# Design review: a minibinder for a TetR/AcrR family regulator

The target was a TetR/AcrR family transcriptional regulator from Enterocloster aldenensis.

Target sequence: MSDELYSNVLNDIVAILNEDTALSIDKKIHEIMHAFIMGLCGEPEMVKAIMYSGINVIFANNSDNSTPNNPGISMLDNIFAVGIAQNVFKPNIANTSWMIISALLGFTISLIDNQLHLTDNFNQLVDDFVQILLGGILQ

Starting minibinder: SVEEILEEIKELAEEVEPHLSPSERKVLRRYVRSLEKIAEDDDSEITEEIFKQIKKLLEEYLKSGSFNEAGNAKFLFDVWFYVWIAGALIILN

Folding the sequences together gives this model.
Amino acid sequence: MSDELYSNVLNDIVAILNEDTALSIDKKIHEIMHAFIMGLCGEPEMVKAIMYSGINVIFANNSDNSTPNNPGISMLDNIFAVGIAQNVFKPNIANTSWMIISALLGFTISLIDNQLHLTDNFNQLVDDFVQILLGGILQ
Amino acid sequence: SVEEILEEIKELAEEVEPHLSPSERKVLRRYVRSLEKIAEDDDSEITEEIFKQIKKLLEEYLKSGSFNEAGNAKFLFDVWFYVWIAGALIILN
């Protein structure tokens, strides 16, 4: 168990909070997505087990949104709504948080399955992917 | 309150631990410590709702009988996901 080699969820988030509380929403969403990938790469055995058993549990209730069985996705959509209201995010990303989470999770699974999280390029790969996603989110 | 729900989470976590491997117990304890830190600084209604969802996950796990590697991984991932959401909401505030 190499807990000290990888950040846990709170340590990544506390590090973001301690940097600069005046960060713009675009920089905040960057750090939140970065923390998602880094947090799960710190739990590779959990991620591998989920990959083999299926990951649809998070997204099983996307079909009509009238009965939210996944309140976490609804909370994330509210985050996107804030960025849209501030004209930082593209308006067409409303209700797309599940797509962003799917992309983050799929990338993370690929990193772990190919042992890329153990390479010297790991941090650059994460930064590059987050920048790709930001290109689709930011105005 | 967030603190009242946290105490319920800690009691339920003690009931969950016998069903987990030693490494999985360390992971759950780490997530509970993260919730303790969040609760020290945040008593908002949104954080309270997140803690209620985590409590519900613990209760559902105990009722499920799915105390195997796949069931435990799913449970730990779901808890992690809500802890990550809580951190994201704090960052945005």

All structures and binding effects described here are computed estimates, and none has been tested by experiment.

## Binder helices 3 and 4

If tested, Y82T should come out behind the parent, which was the starting design. On binder helix 4, Y82 had rested against target G72, whereas threonine made no lasting contact. Binder F81 gained target N70, G72 and I73, but helix 3 lost target P71 and M75. Glycine leaves room for a ring to lie close to the backbone, a space that threonine was probably too short to fill.

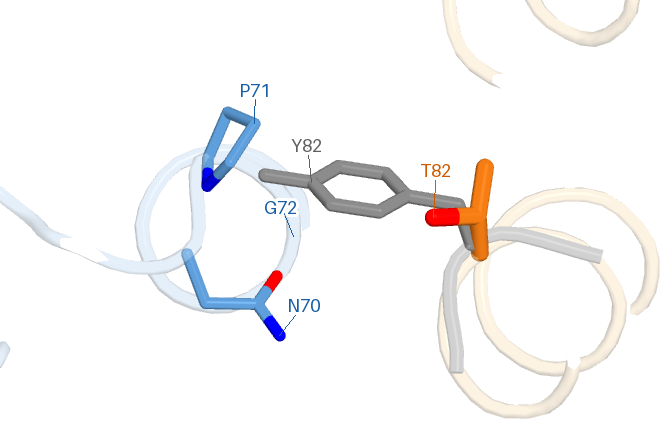
Y82T near target N70, P71 and G72, with the old side chain gray, the new one orange and target residues blue. Throughout, dashed lines are the polar contacts of just the one model drawn; only those that persist from model to model count as bonds in the text.

The next mutation was L92Y, and the predicted result was a steep decline. At the end of helix 4, the leucine had nestled among target I25, K28, I32 and I79. Tyrosine held none of them, and the binder shifted, again losing those helix 3 contacts. This mostly aliphatic pocket seemed poorly suited to a long, rigid ring with a polar tip.

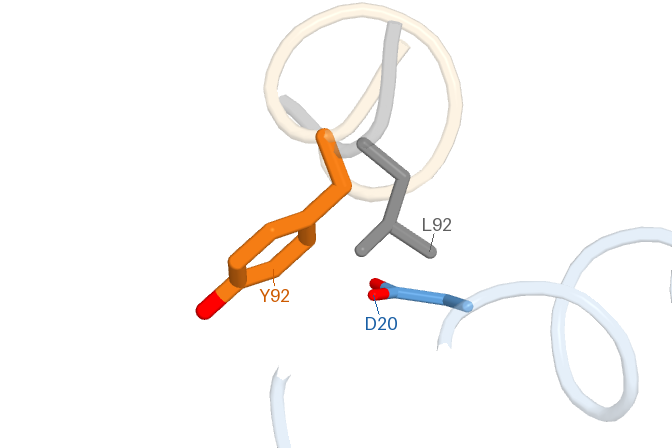
L92Y near target D20, with the old binder laid onto the new pose.

For E49R, the computed verdict was a severely impaired binder. The helix 3 glutamate had leaned against target M75, while arginine found no steady partner. Binder F81 also traded target I58 for G72. The charge reversal may have mattered, but these modest contact changes did not explain so large a drop.

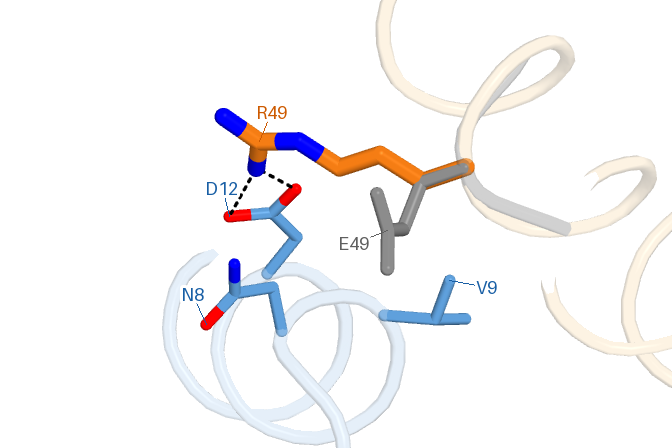
E49R with target N8, V9 and D12, the old binder laid onto the new pose.

## The middle of helix 4

L76N would be expected to finish far behind the parent. Binder L76 had only grazed target M46, yet with asparagine there the complex could not be modeled reliably. So light a contact hardly accounted for this. Leucine favors helices and asparagine does not, so the mutation may have unsettled helix 4 itself.

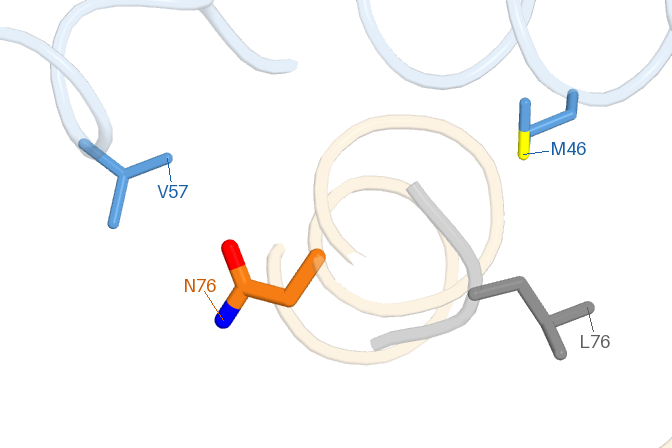
L76N near target M46 and V57, with the mutant laid onto the earlier design's pose.

With W84A, predicted binding fell sharply. The tryptophan had sat among target I32, F36, L76 and I101 and formed a hydrogen bond to the I32 backbone. Alanine can supply neither that bulk nor a side-chain hydrogen bond, and the mutant had no dependable binding position. W84 therefore appeared to be a central anchor.

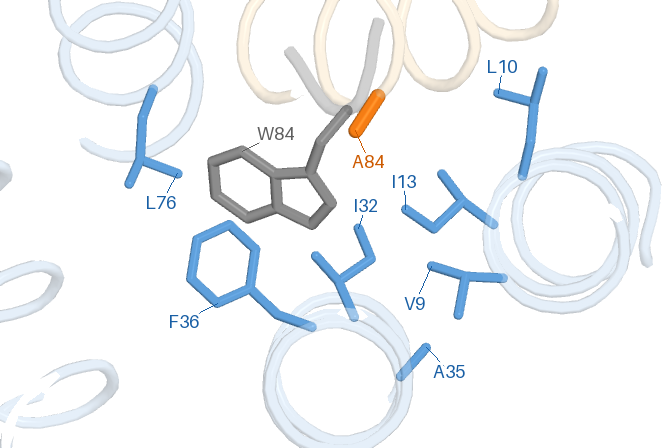
W84A amid target V9, L10, I13, I32, A35, F36 and L76.

The modeled verdict on I46L+W80Y was an improved binder, and it became the parent. Binder position 46, on helix 3, made no steady target contact with either residue. W80 had covered target V9, F36, G39 and L40. Tyrosine kept all but V9 and added hydrogen bonds to the backbone of target A35 and F36. Nearby, binder F77 gained target F36, while F81 exchanged F36 and I58 for G72 and I73. A ring that both covered the surface and bonded to its backbone was a plausible source of the gain, although neither mutation was tried alone.

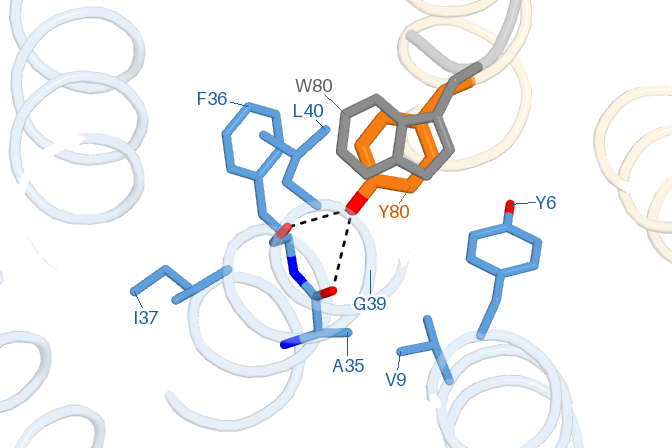
W80Y with target Y6, V9, A35, F36, I37, G39 and L40.

## Helix 4 and its flanking helices

In a test, E69D+A73T should trail the new parent by a wide margin. Early in helix 4, E69 had brushed target A49, and the shorter aspartate lost that touch. Position 73 moved from target M46 to A49 and I50. The binder shifted, and its E49 and I50 left target M75. Both new residues favor helices less than those they replaced, but their effects could not be separated.

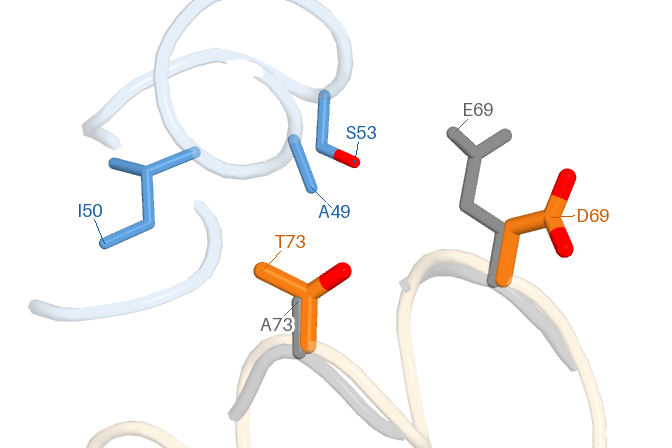
E69D+A73T near target A49, I50 and S53, with the old binder laid onto the new pose.

F77K+Y80R brought a large predicted decline. Binder F77 had fitted among target F36, L40, I50 and I58, beside the hydrogen-bonded Y80. The mutant could not be placed on the target with any certainty. Putting positive charges into this hydrophobic patch was probably costly, though either mutation might have dominated.

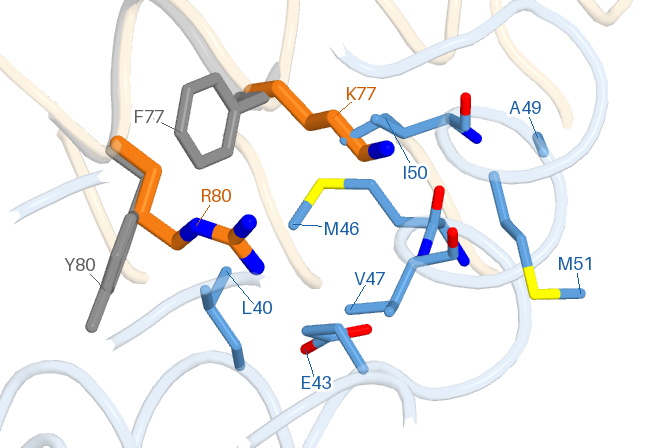
F77K+Y80R with target L40, E43, M46, V47, A49, I50 and M51, the mutant laid onto the earlier design's pose.

I50F was computed to be a weaker binder than the parent. On helix 3, the phenylalanine met target M75 just as the isoleucine had. Binder L76, F77 and Y82 picked up contacts, but Y82 lost the hydrogen bond it made to the target G72 backbone in the parent, and F81 lost target L76. The larger ring may have disturbed its neighbors without reaching anything new itself.

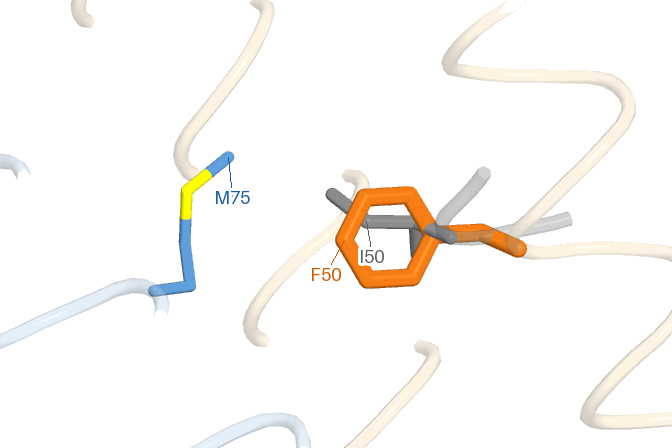
I50F beside target M75.

R30L+A88W should fall well short of the parent if tested. On helix 2, R30 had formed a salt bridge with target E43 and touched Y6, and leucine did neither. On helix 4, W88 met only target I32, as the alanine had. The binder shifted and lost its helix 3 contacts with target M75. The missing charge pair, crowding by tryptophan, or both could have been responsible.

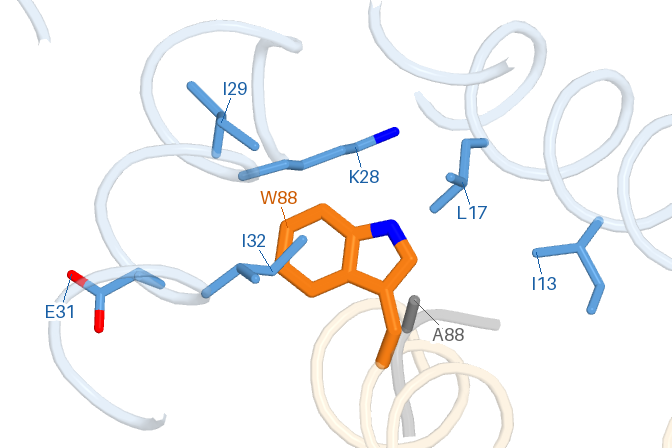
A88W with target I13, L17, K28, I29, E31 and I32, the old binder laid onto the new pose.

## The patch around target F36 and L40

Changing the parent by Y80G lowered predicted binding. Glycine gave up the tyrosine's hydrogen bonds and its contacts with target F36, G39 and L40, and the binder settled in a different orientation. This suggested that the ring helped to position the binder, although glycine could also have loosened the helix.

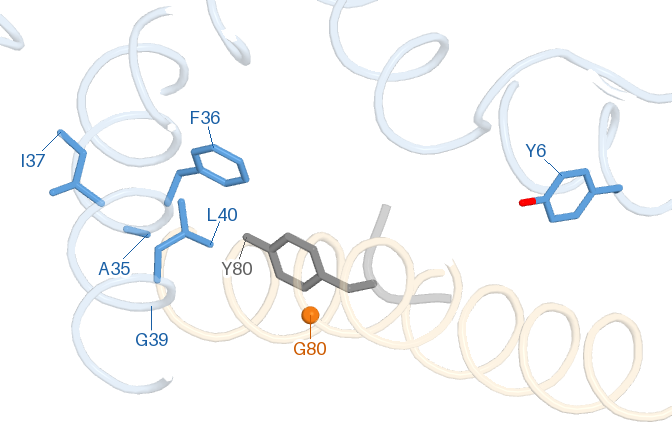
Y80G with target Y6, A35, F36, I37, G39 and L40.

For L76V+F77M, the prediction was an impaired binder. V76 met target M46 more fully than the leucine had. M77 kept target L40 and I50 and reached V57, but lost F36 and I58. The binder shifted, with E49 and I50 leaving target M75. Methionine may have been an incomplete substitute for the ring, though valine's weaker helix preference could also have contributed.

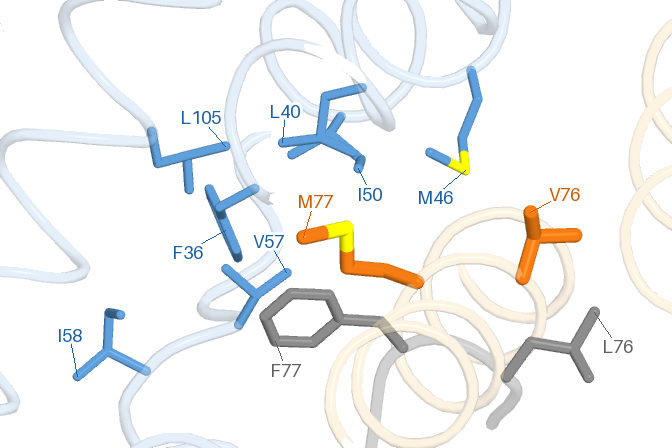
L76V+F77M among target F36, L40, M46, I50, V57, I58 and L105.

Were Y80I+Y82F tested, it should land far below the parent. Both tyrosines had formed hydrogen bonds to the target backbone, Y80 at A35 and F36, and Y82 at G72. Neither replacement has a hydroxyl, and no trustworthy complex emerged. Hydrophobicity alone seemed insufficient across this pair, but the loss could not be assigned to one position.

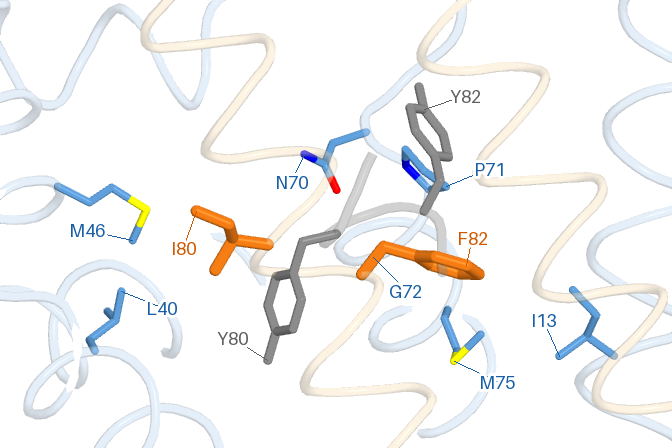
Y80I+Y82F with target I13, L40, M46, N70, P71, G72 and M75.

The mutation F77V produced a decline in modeled binding. Valine kept target I50 and I58 and touched M46, but lost F36 and L40 as the binder shifted. This single mutant suggested that position 77 needed enough reach to span the patch, consistent with the loss of target F36 in the methionine mutant.

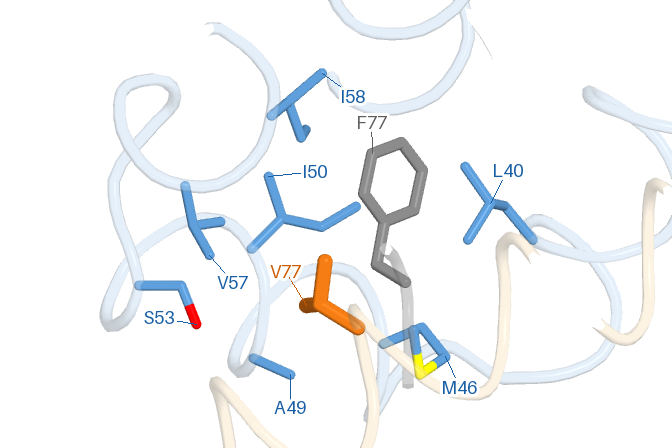
F77V with target L40, M46, A49, I50, S53, V57 and I58.

## The rim along helices 2 and 3

D41H was predicted to be an improved binder and was carried forward as the parent. On helix 2, the aspartate had made no steady target contact, whereas histidine lay against target L17. A largely uncharged ring probably suited that leucine better than a carboxylate did. Elsewhere, binder K74 gained target I55, L76 closed on M46, and F77 exchanged I58 for V57. Binder R30 lost target Y6 and E49 lost M75, so neither contact appeared essential.

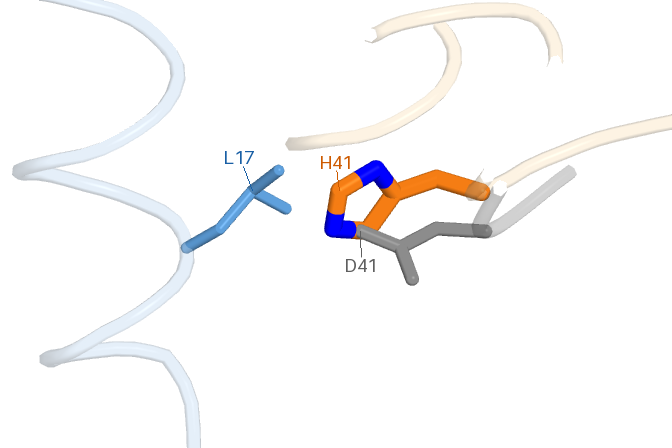
D41H beside target L17.

If tested, S34A should come out about level with this parent. The helix 2 serine had skimmed target L10, and alanine made firmer contact. A methyl group suits a leucine neighbor, but the added surface was apparently too small to matter, and the mutation was not kept.

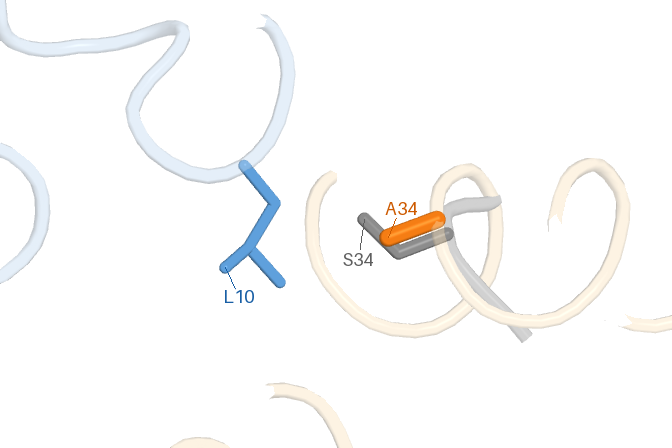
S34A beside target L10.

With Q53E, predicted binding was essentially unchanged, and the parent stayed. The helix 3 glutamine had lightly touched target P71 and M75. Glutamate rested against P71, and binder R30 regained target Y6. This edge position seemed to tolerate a negative charge without benefiting from it.

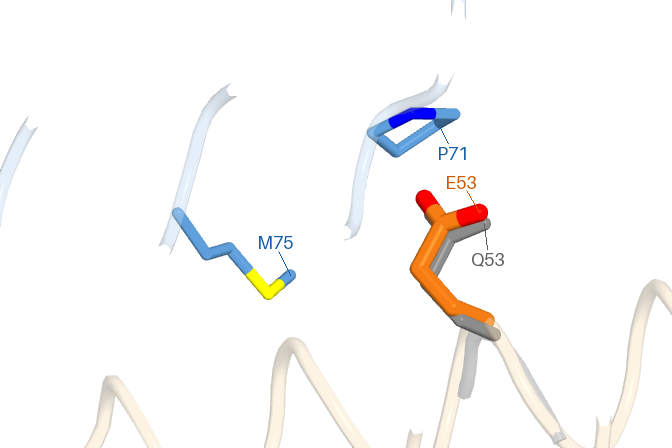
Q53E near target P71 and M75.

## What the target wants from a binder

The best design carried D41H+I46L+W80Y. It was predicted to bind far better than the starting design, with a confidently modeled interface.

Final minibinder: SVEEILEEIKELAEEVEPHLSPSERKVLRRYVRSLEKIAEHDDSELTEEIFKQIKKLLEEYLKSGSFNEAGNAKFLFDVYFYVWIAGALIILN

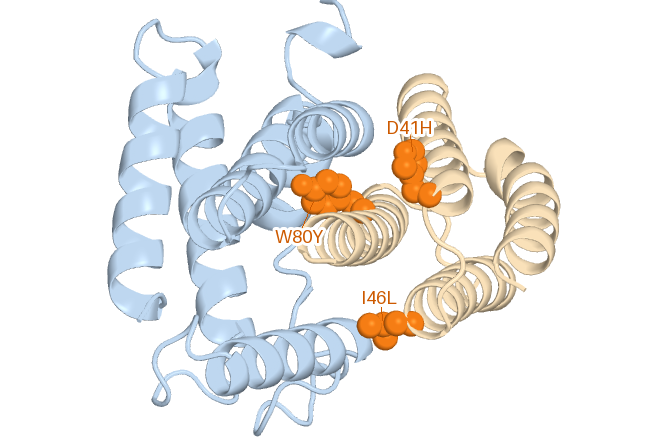
The whole final complex, with the target pale blue, the binder pale orange and side chains that differ from the start as orange spheres.

The predictions favored a hydrophobic face on binder helix 4, with large rings that also hydrogen-bond to the target backbone. These were W84 at target I32, Y80 at A35 and F36, and Y82 at G72. Alongside them, position 77 did best as phenylalanine, reaching target F36, L40 and I50. Binder F81, I85, L89, I90 and I91 completed the face but were never varied. Leucine was preferred to tyrosine at binder position 92 and to asparagine at 76.

Around that core, the models favored histidine at binder position 41 against target L17, isoleucine over phenylalanine at 50, and glutamate over arginine at 49. The salt bridge from binder R30 to target E43 and the small A88 looked worth keeping, as did E69 and A73, though each pair was only changed together. Binder positions 34 and 53 tolerated the conservative mutations tried.

The predictions argued against shrinking the aromatic anchors, placing positive charges in the patch around target F36 and L40, stripping both tyrosines of their hydroxyls, and adding bulk at binder positions 50 or 92.